The target, a bacterial invasion associated locus B family protein: MIRAPLFALPLLLAVAAPAPAQEAEGWGTGYHLGTAYAGLTNAGGAHLGVYCSDVSTPDNSAIRTGPYVLFSLPRKLALEGKAVPVTFTIDDKATTVPMGVDVEEASTAFDWGPSKAFTTDQMKALVESLRRGKTLTVGLTEPAVTAVTEPFTLAGSGAALENILDCAKR

The starting design, a 78-residue minibinder: LEVAPGEEPLIEFEVSVDGKRYRVEVYESGILRVFDAETDELLVNYGRDDEADNLEADRRHFEPYARRLARRFVRALQ

In silico complex, binder last:
Amino acid sequence: MIRAPLFALPLLLAVAAPAPAQEAEGWGTGYHLGTAYAGLTNAGGAHLGVYCSDVSTPDNSAIRTGPYVLFSLPRKLALEGKAVPVTFTIDDKATTVPMGVDVEEASTAFDWGPSKAFTTDQMKALVESLRRGKTLTVGLTEPAVTAVTEPFTLAGSGAALENILDCAKR
Amino acid sequence: LEVAPGEEPLIEFEVSVDGKRYRVEVYESGILRVFDAETDELLVNYGRDDEADNLEADRRHFEPYARRLARRFVRALQ
């Protein structure tokens, strides 16, 4: 009686190629599609951008929009297109902004439009706080999702946001 | 402002508005196009006749606003 030898499976040492480190990018600036912008990506891949656009759409009588802030997460959240209070904590001062939510396959974007609940003048004040502040956390709490807390550096924000400040003059 | 013959988009992506999908092209030349993702019908051709910056370093920053802009154009058509 011959017992079949136990095959040692070759150990595949899959040296997983090290995933590229998602390093936080400091504040960058640019201009494209009639829009000046300043923004950054944190270590978790969340993006914050401040924008000044000279763009009009058929449903928008204004030929200028800004300053405004976009906040993006690199994951889908179950927020179903509702307006969501997003809190910007700059140093130790919290400002809550009602933001619209656009959910895509691999990302969730938070967008602000002027309203009685949060005006253009209040947005200008928020942007000035981003320019002058040292630390920023952007967060939200909604029952359907795990609480969001995203830190961003404000190192370099002063220089980057200087080019956005003239948005009101348009 | 029109896409030059043979010019390729810098970025392509999809957006969803009210359950419908739209294909978006963004060109380094400063043009944004929006298509119905099912029929491939061109719905929006937006361009700026102004100087565009070099975009290679900062594509990550302009895509979020390009997505916003595409959604706003689509909503205006509905």

The site was a face of β-strands with adjoining loops. The binder's helix lay across target Y37, Y51 and L70 and reached the acidic target residues D102, E104 and D111, while its strands and a loop gathered around the target's Y31–G34 segment. All structures and binding effects here, however plausible, were computed rather than measured. Each step edited the incumbent, meaning the best binder so far, and residues are the binder's unless marked as the target's.

Step 1, L32R/E51L, greatly reduced predicted binding. L32, on the third strand, had rested against target L33, while loop residue E51 only grazed target Y31. The variant could not be placed reliably on the target, perhaps because a charged arginine made a poor partner for leucine.

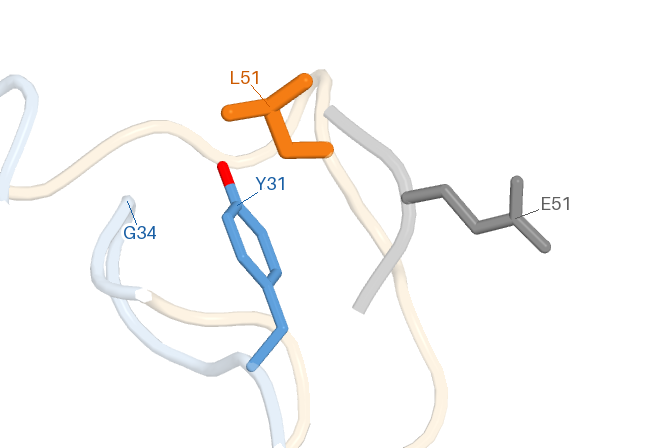
E51L overlaid on the earlier pose near target Y31 and G34, with the old side chain gray, the new one orange and target residues blue. Each close-up shows one of several predicted models, with close polar atoms joined by dashes; the text follows the consensus of the predictions, so the two can differ.

Step 2, Y46I/R71H/R72Q, underperformed badly in silico. Strand residue Y46 had covered target L33 and V55; on the helix, R71 had formed salt bridges with target D102 and E104, and R72 was peripheral. No dependable complex emerged, possibly because an aromatic surface and a charge pairing were removed together.

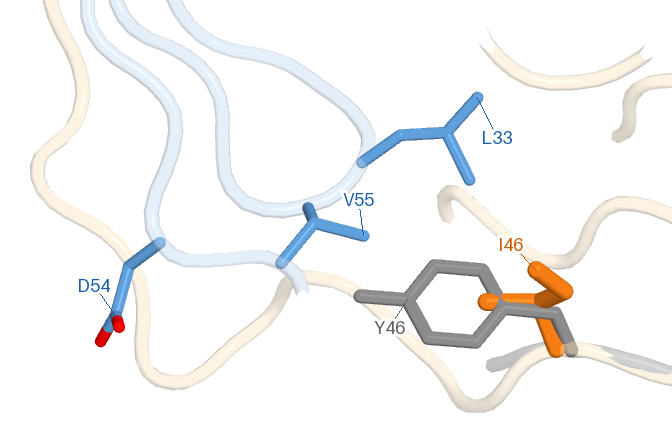
Y46I overlaid on the earlier pose beside target L33, D54 and V55.

In step 3, D50W/H61Q/P64T, predicted binding was far weaker. Loop residue D50 had hydrogen-bonded to target Y31. On the helix, H61 had nestled among target Y37, G39, L40 and H47, with P64 also against that histidine. The variant's placement was uncertain, leaving the separate effects unresolved.

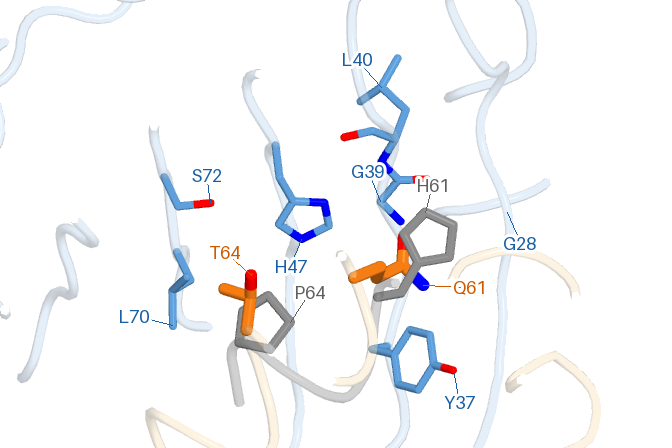
H61Q and P64T with target Y37, G39, L40 and H47.

Step 4, D50I/P64N, was computed to be highly unfavorable, and no trustworthy binding mode was found even with H61 intact. Isoleucine could not supply the aspartate's hydrogen bond to target Y31, and asparagine may have suited target H47 less than proline's compact ring did.

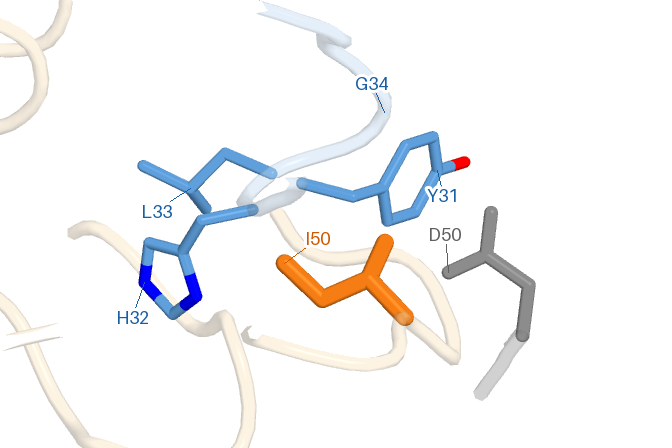
D50I superimposed on the earlier pose along target Y31 to G34.

With L55N/F73T/A76W in step 5, predicted binding was sharply reduced. Along the helix, L55 had touched target H32, F73 had lain on target T57 and P58, and A76 had skimmed that same loop. The new contacts could not be established, but lost nonpolar packing and crowding by tryptophan were both plausible causes.

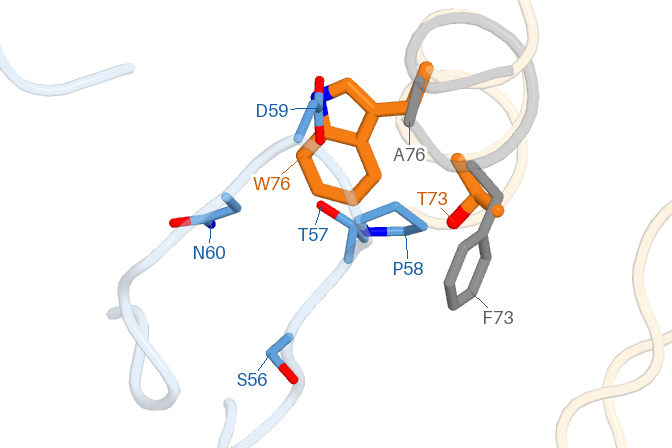
A76W and F73T superimposed on the earlier pose near target T57, P58 and D59.

Step 6, Y65F/R68F, outperformed the incumbent in silico. In the middle of the helix, F65 kept the tyrosine's contacts with target T35 and Y51 and added target S53 and L70. F68 gave up the salt bridge to target D111 but still packed against target Y68, L70 and D111. This partly hydrophobic patch seemed to suit aromatic rings, although neither edit was tested alone. Both were carried forward.

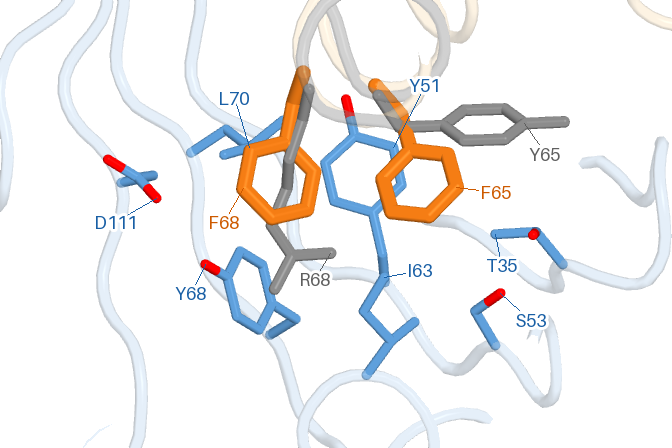
Y65F and R68F among target T35, Y51, S53, Y68, L70 and D111.

Step 7, G30Y/R48K/F62Q, left predicted binding much weaker. On the strands, G30 had sat near target H32 and L33, and R48 had paired with target D54. Helix residue F62 had contacted target H32, L33, T35 and Y37. Losing that ring or adding bulk at the glycine might explain why no convincing complex formed.

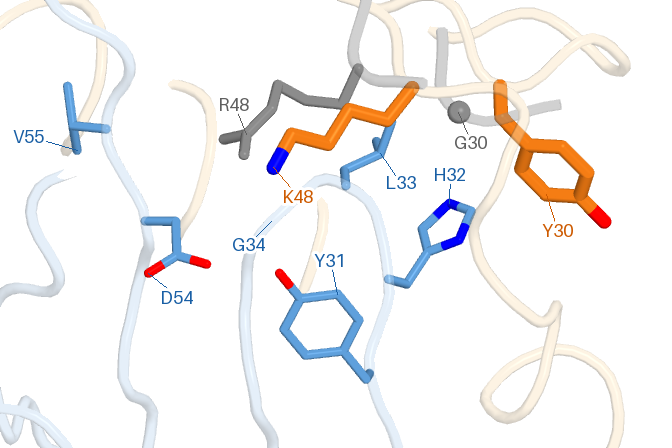
R48K and G30Y with target H32, L33, G34 and D54.

Step 8, E28D/Y46L/R48W, was computed to be unfavorable. The smaller L46 held target V55 but no longer reached target L33. W48 hydrogen-bonded to the backbone of target L33 but forfeited the salt bridge to target D54, and loop position 28 lost its faint contact. The new bond apparently did not repay these losses.

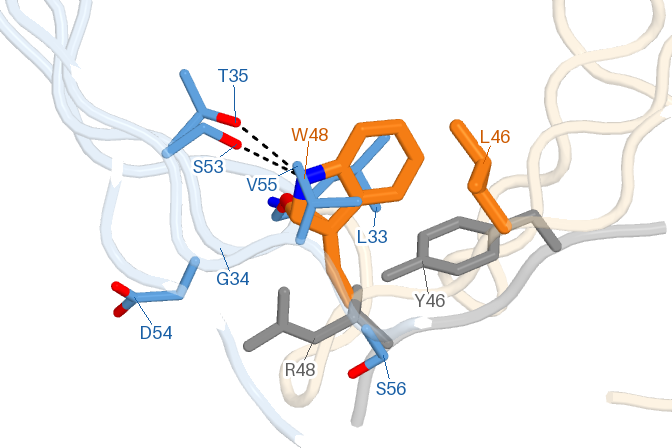
R48W and Y46L beside target L33, G34, D54 and V55.

Y46W/E51D/A52G, in step 9, underperformed in silico. W46 retained target L33 and V55, and D51 stayed marginal. In the loop, G52 lost the alanine's contact with target H32, and neighboring D53 lost a hydrogen bond to the backbone of target Y31. Glycine may have loosened this loop.

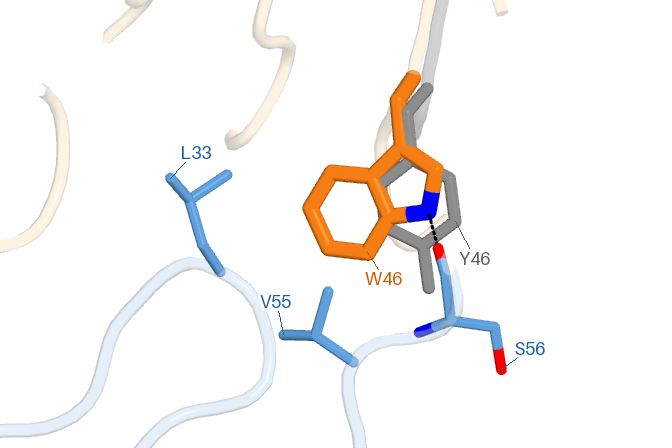
Y46W next to target L33, V55 and S56.

Step 10, D53S/R60S/L69M, reduced predicted binding severely. D53 had gripped the backbone of target Y31 through both its side chain and its backbone, whereas serine merely touched target H32. On the helix, S60 lost the salt bridge to target E25, and M69 met target L33 instead of V55. The missing polar anchors probably contributed.

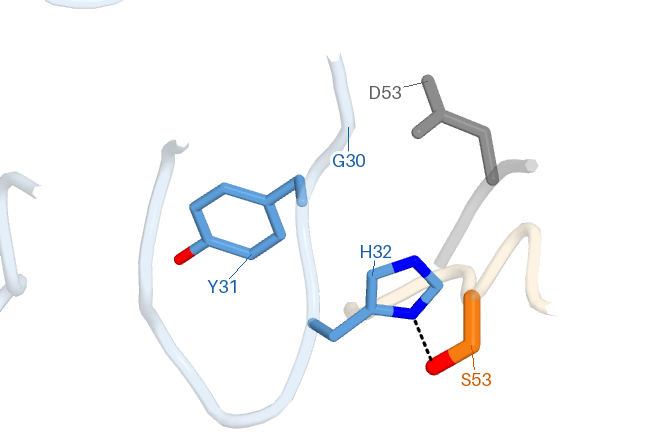
D53S with target G30, Y31 and H32.

Step 11, D53S/L69K/R71K, underperformed by a wide margin in silico. K71 preserved the salt bridges to target D102 and E104. S53 hydrogen-bonded to target H32 rather than Y31, and K69 left target V55 to bond with target L33 and T35. Like step 10, this suggested that D53, L69 or both mattered, and that new hydrogen bonds need not compensate for the original fit.

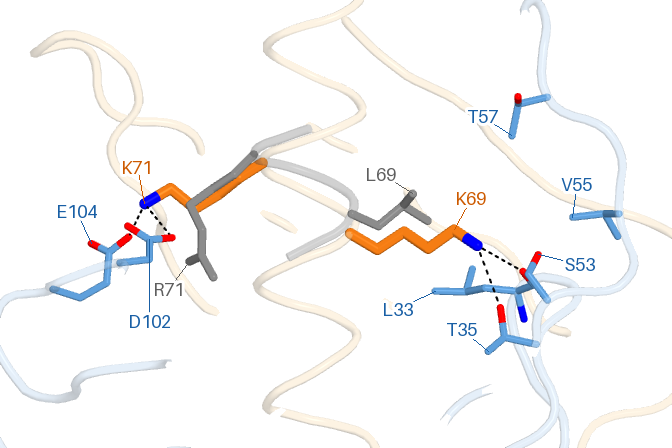
L69K and R71K with target L33, T35, V55, D102 and E104.

In step 12, E14D/P64L/A76L was computed to be strongly unfavorable. Strand position 14 remained peripheral. L64 touched target L70 as well as H47, while L76 lost the alanine's contacts with target P58 and D59. The whole binder shifted, gaining salt bridges but shedding contacts at target H32 and L33, perhaps because the larger side chains did not fit the old arrangement.

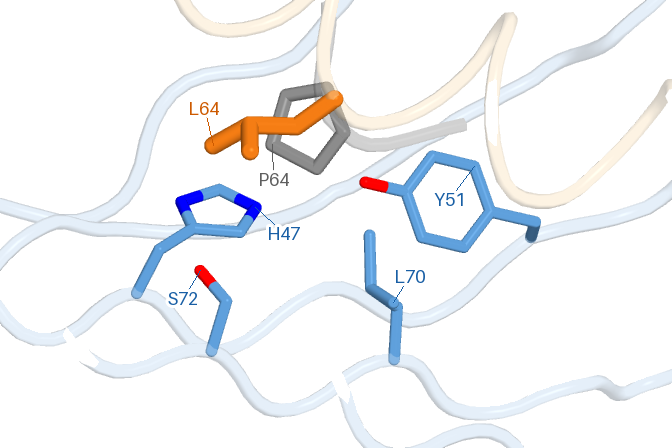
P64L near target H47, Y51 and L70.

After E28A/R48K/F68Y in step 13, predicted binding was essentially unchanged, and the incumbent stayed. A28 only brushed target H32, as glutamate had. K48 reproduced the arginine's packing and its salt bridge to target D54, hinting that the other edits drove the loss in step 7. The new tyrosine kept target L70 and D111, though not target Y68.

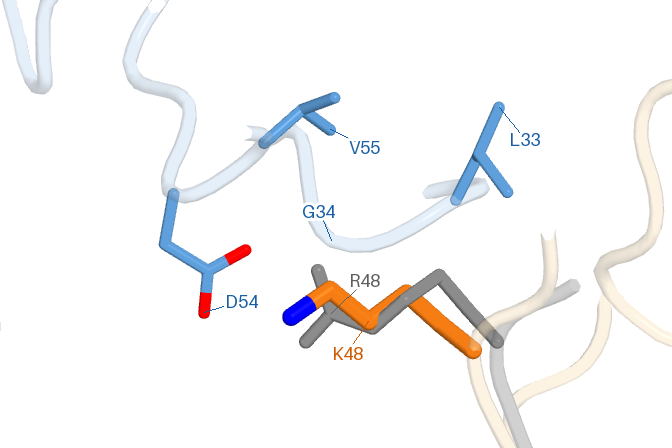
R48K beside target L33, G34 and D54.

Step 14, D50N/F65S/R75K, gave weaker predicted binding. N50 lost the packing on target Y31 and a hydrogen bond to the backbone of target G34. S65 kept target Y51 and bonded to target Y68 but no longer reached target T35, S53 or L70. Near the helix end, K75 lost the salt bridge to target D102, possibly for lack of arginine's reach. Any of these losses could have mattered.

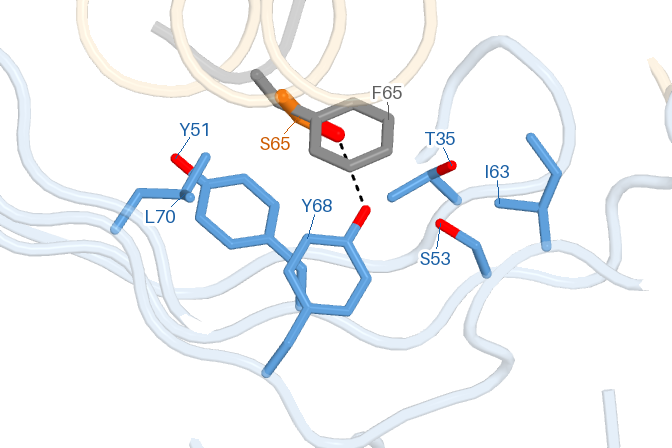
F65S among target T35, Y51, S53, Y68 and L70.

In step 15, R33Q/E51R/F65Y, predicted binding was improved. The restored Y65 gave up target L70 but packed on target T35, Y51 and S53, and its hydroxyl allowed a hydrogen bond to that serine. Strand position 33 had no lasting contact before or after, and R51 only grazed the target. Elsewhere, E28 and D50 gained backbone hydrogen bonds with target H32 and L33, respectively, while L55 and H61 lost some packing. The gain may have come from the hydroxyl, from resettled loops, or from both. This variant became the incumbent.

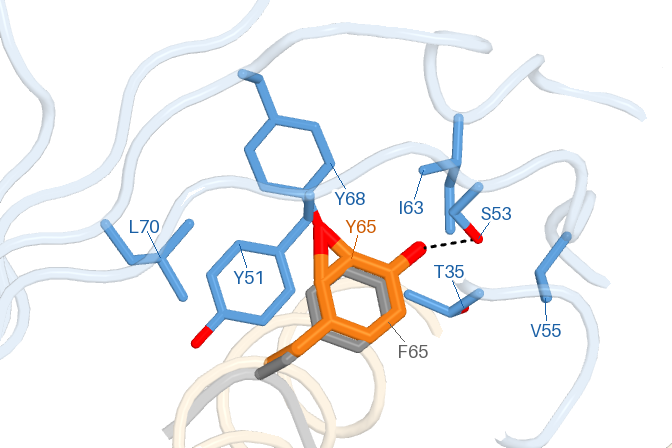
F65Y with target T35, Y51, S53 and L70.

Step 16, D58V/H61F/R72K, made predicted binding far weaker. On the helix, valine could not keep the side-chain hydrogen bonds from D58 to target H32 and Y37. F61 occupied the histidine's site without its hydrogen bond to target H47, and K72 lost contact with target I63. This part of the target appeared to need polar partners as well as a matching shape.

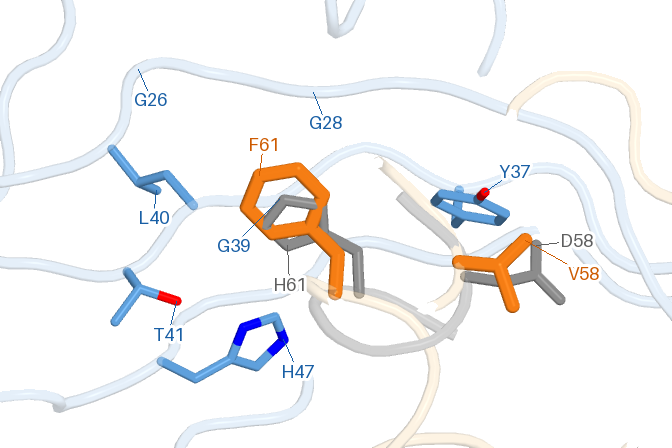
H61F and D58V near target G28, Y37, G39, L40 and H47.

The best design was therefore the one from step 15, which far outperformed the start in silico. With position 65 back to tyrosine, its net edits were R33Q/E51R/R68F. Only R68F lay squarely in the interface, but no variant isolated its contribution.

The final sequence: LEVAPGEEPLIEFEVSVDGKRYRVEVYESGILQVFDAETDELLVNYGRDDRADNLEADRRHFEPYARFLARRFVRALQ

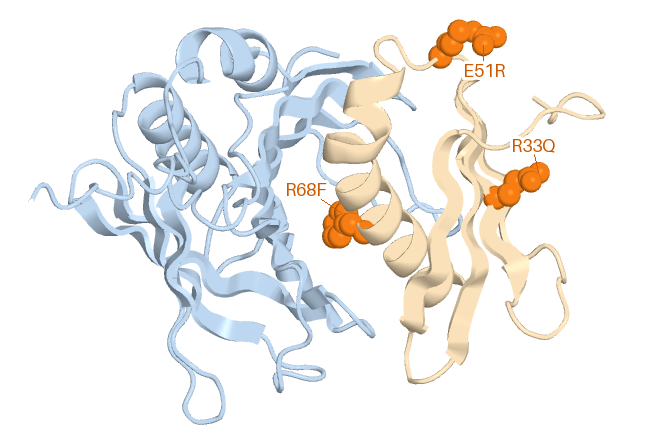
The final complex, with the target pale blue, the binder pale orange and the side chains that differ from the start as orange spheres.

Overall, the predictions favored a helix presenting aromatic rings to the target's strands: phenylalanine at 62, and phenylalanine or tyrosine at 65 and 68. Beside these they favored hydrogen bonding from D58 and H61, and nonpolar L69 and F73 against the target's V55–P58 loop. Around target Y31 to G34, the preferred designs combined hydrophobic L32 and Y46 with a loop anchored by D50 and D53. Positive side chains at 48, 60, 71 and 75 met the target's acidic residues, and lysine preserved that pairing at 48 and 71 but not at 75.

Because edits always came in groups, the cautions remained inferences. The predictions disfavored replacing interface rings with small or polar side chains, trading hydrogen-bonding residues for purely hydrophobic ones, and adding bulk at 64 or 76.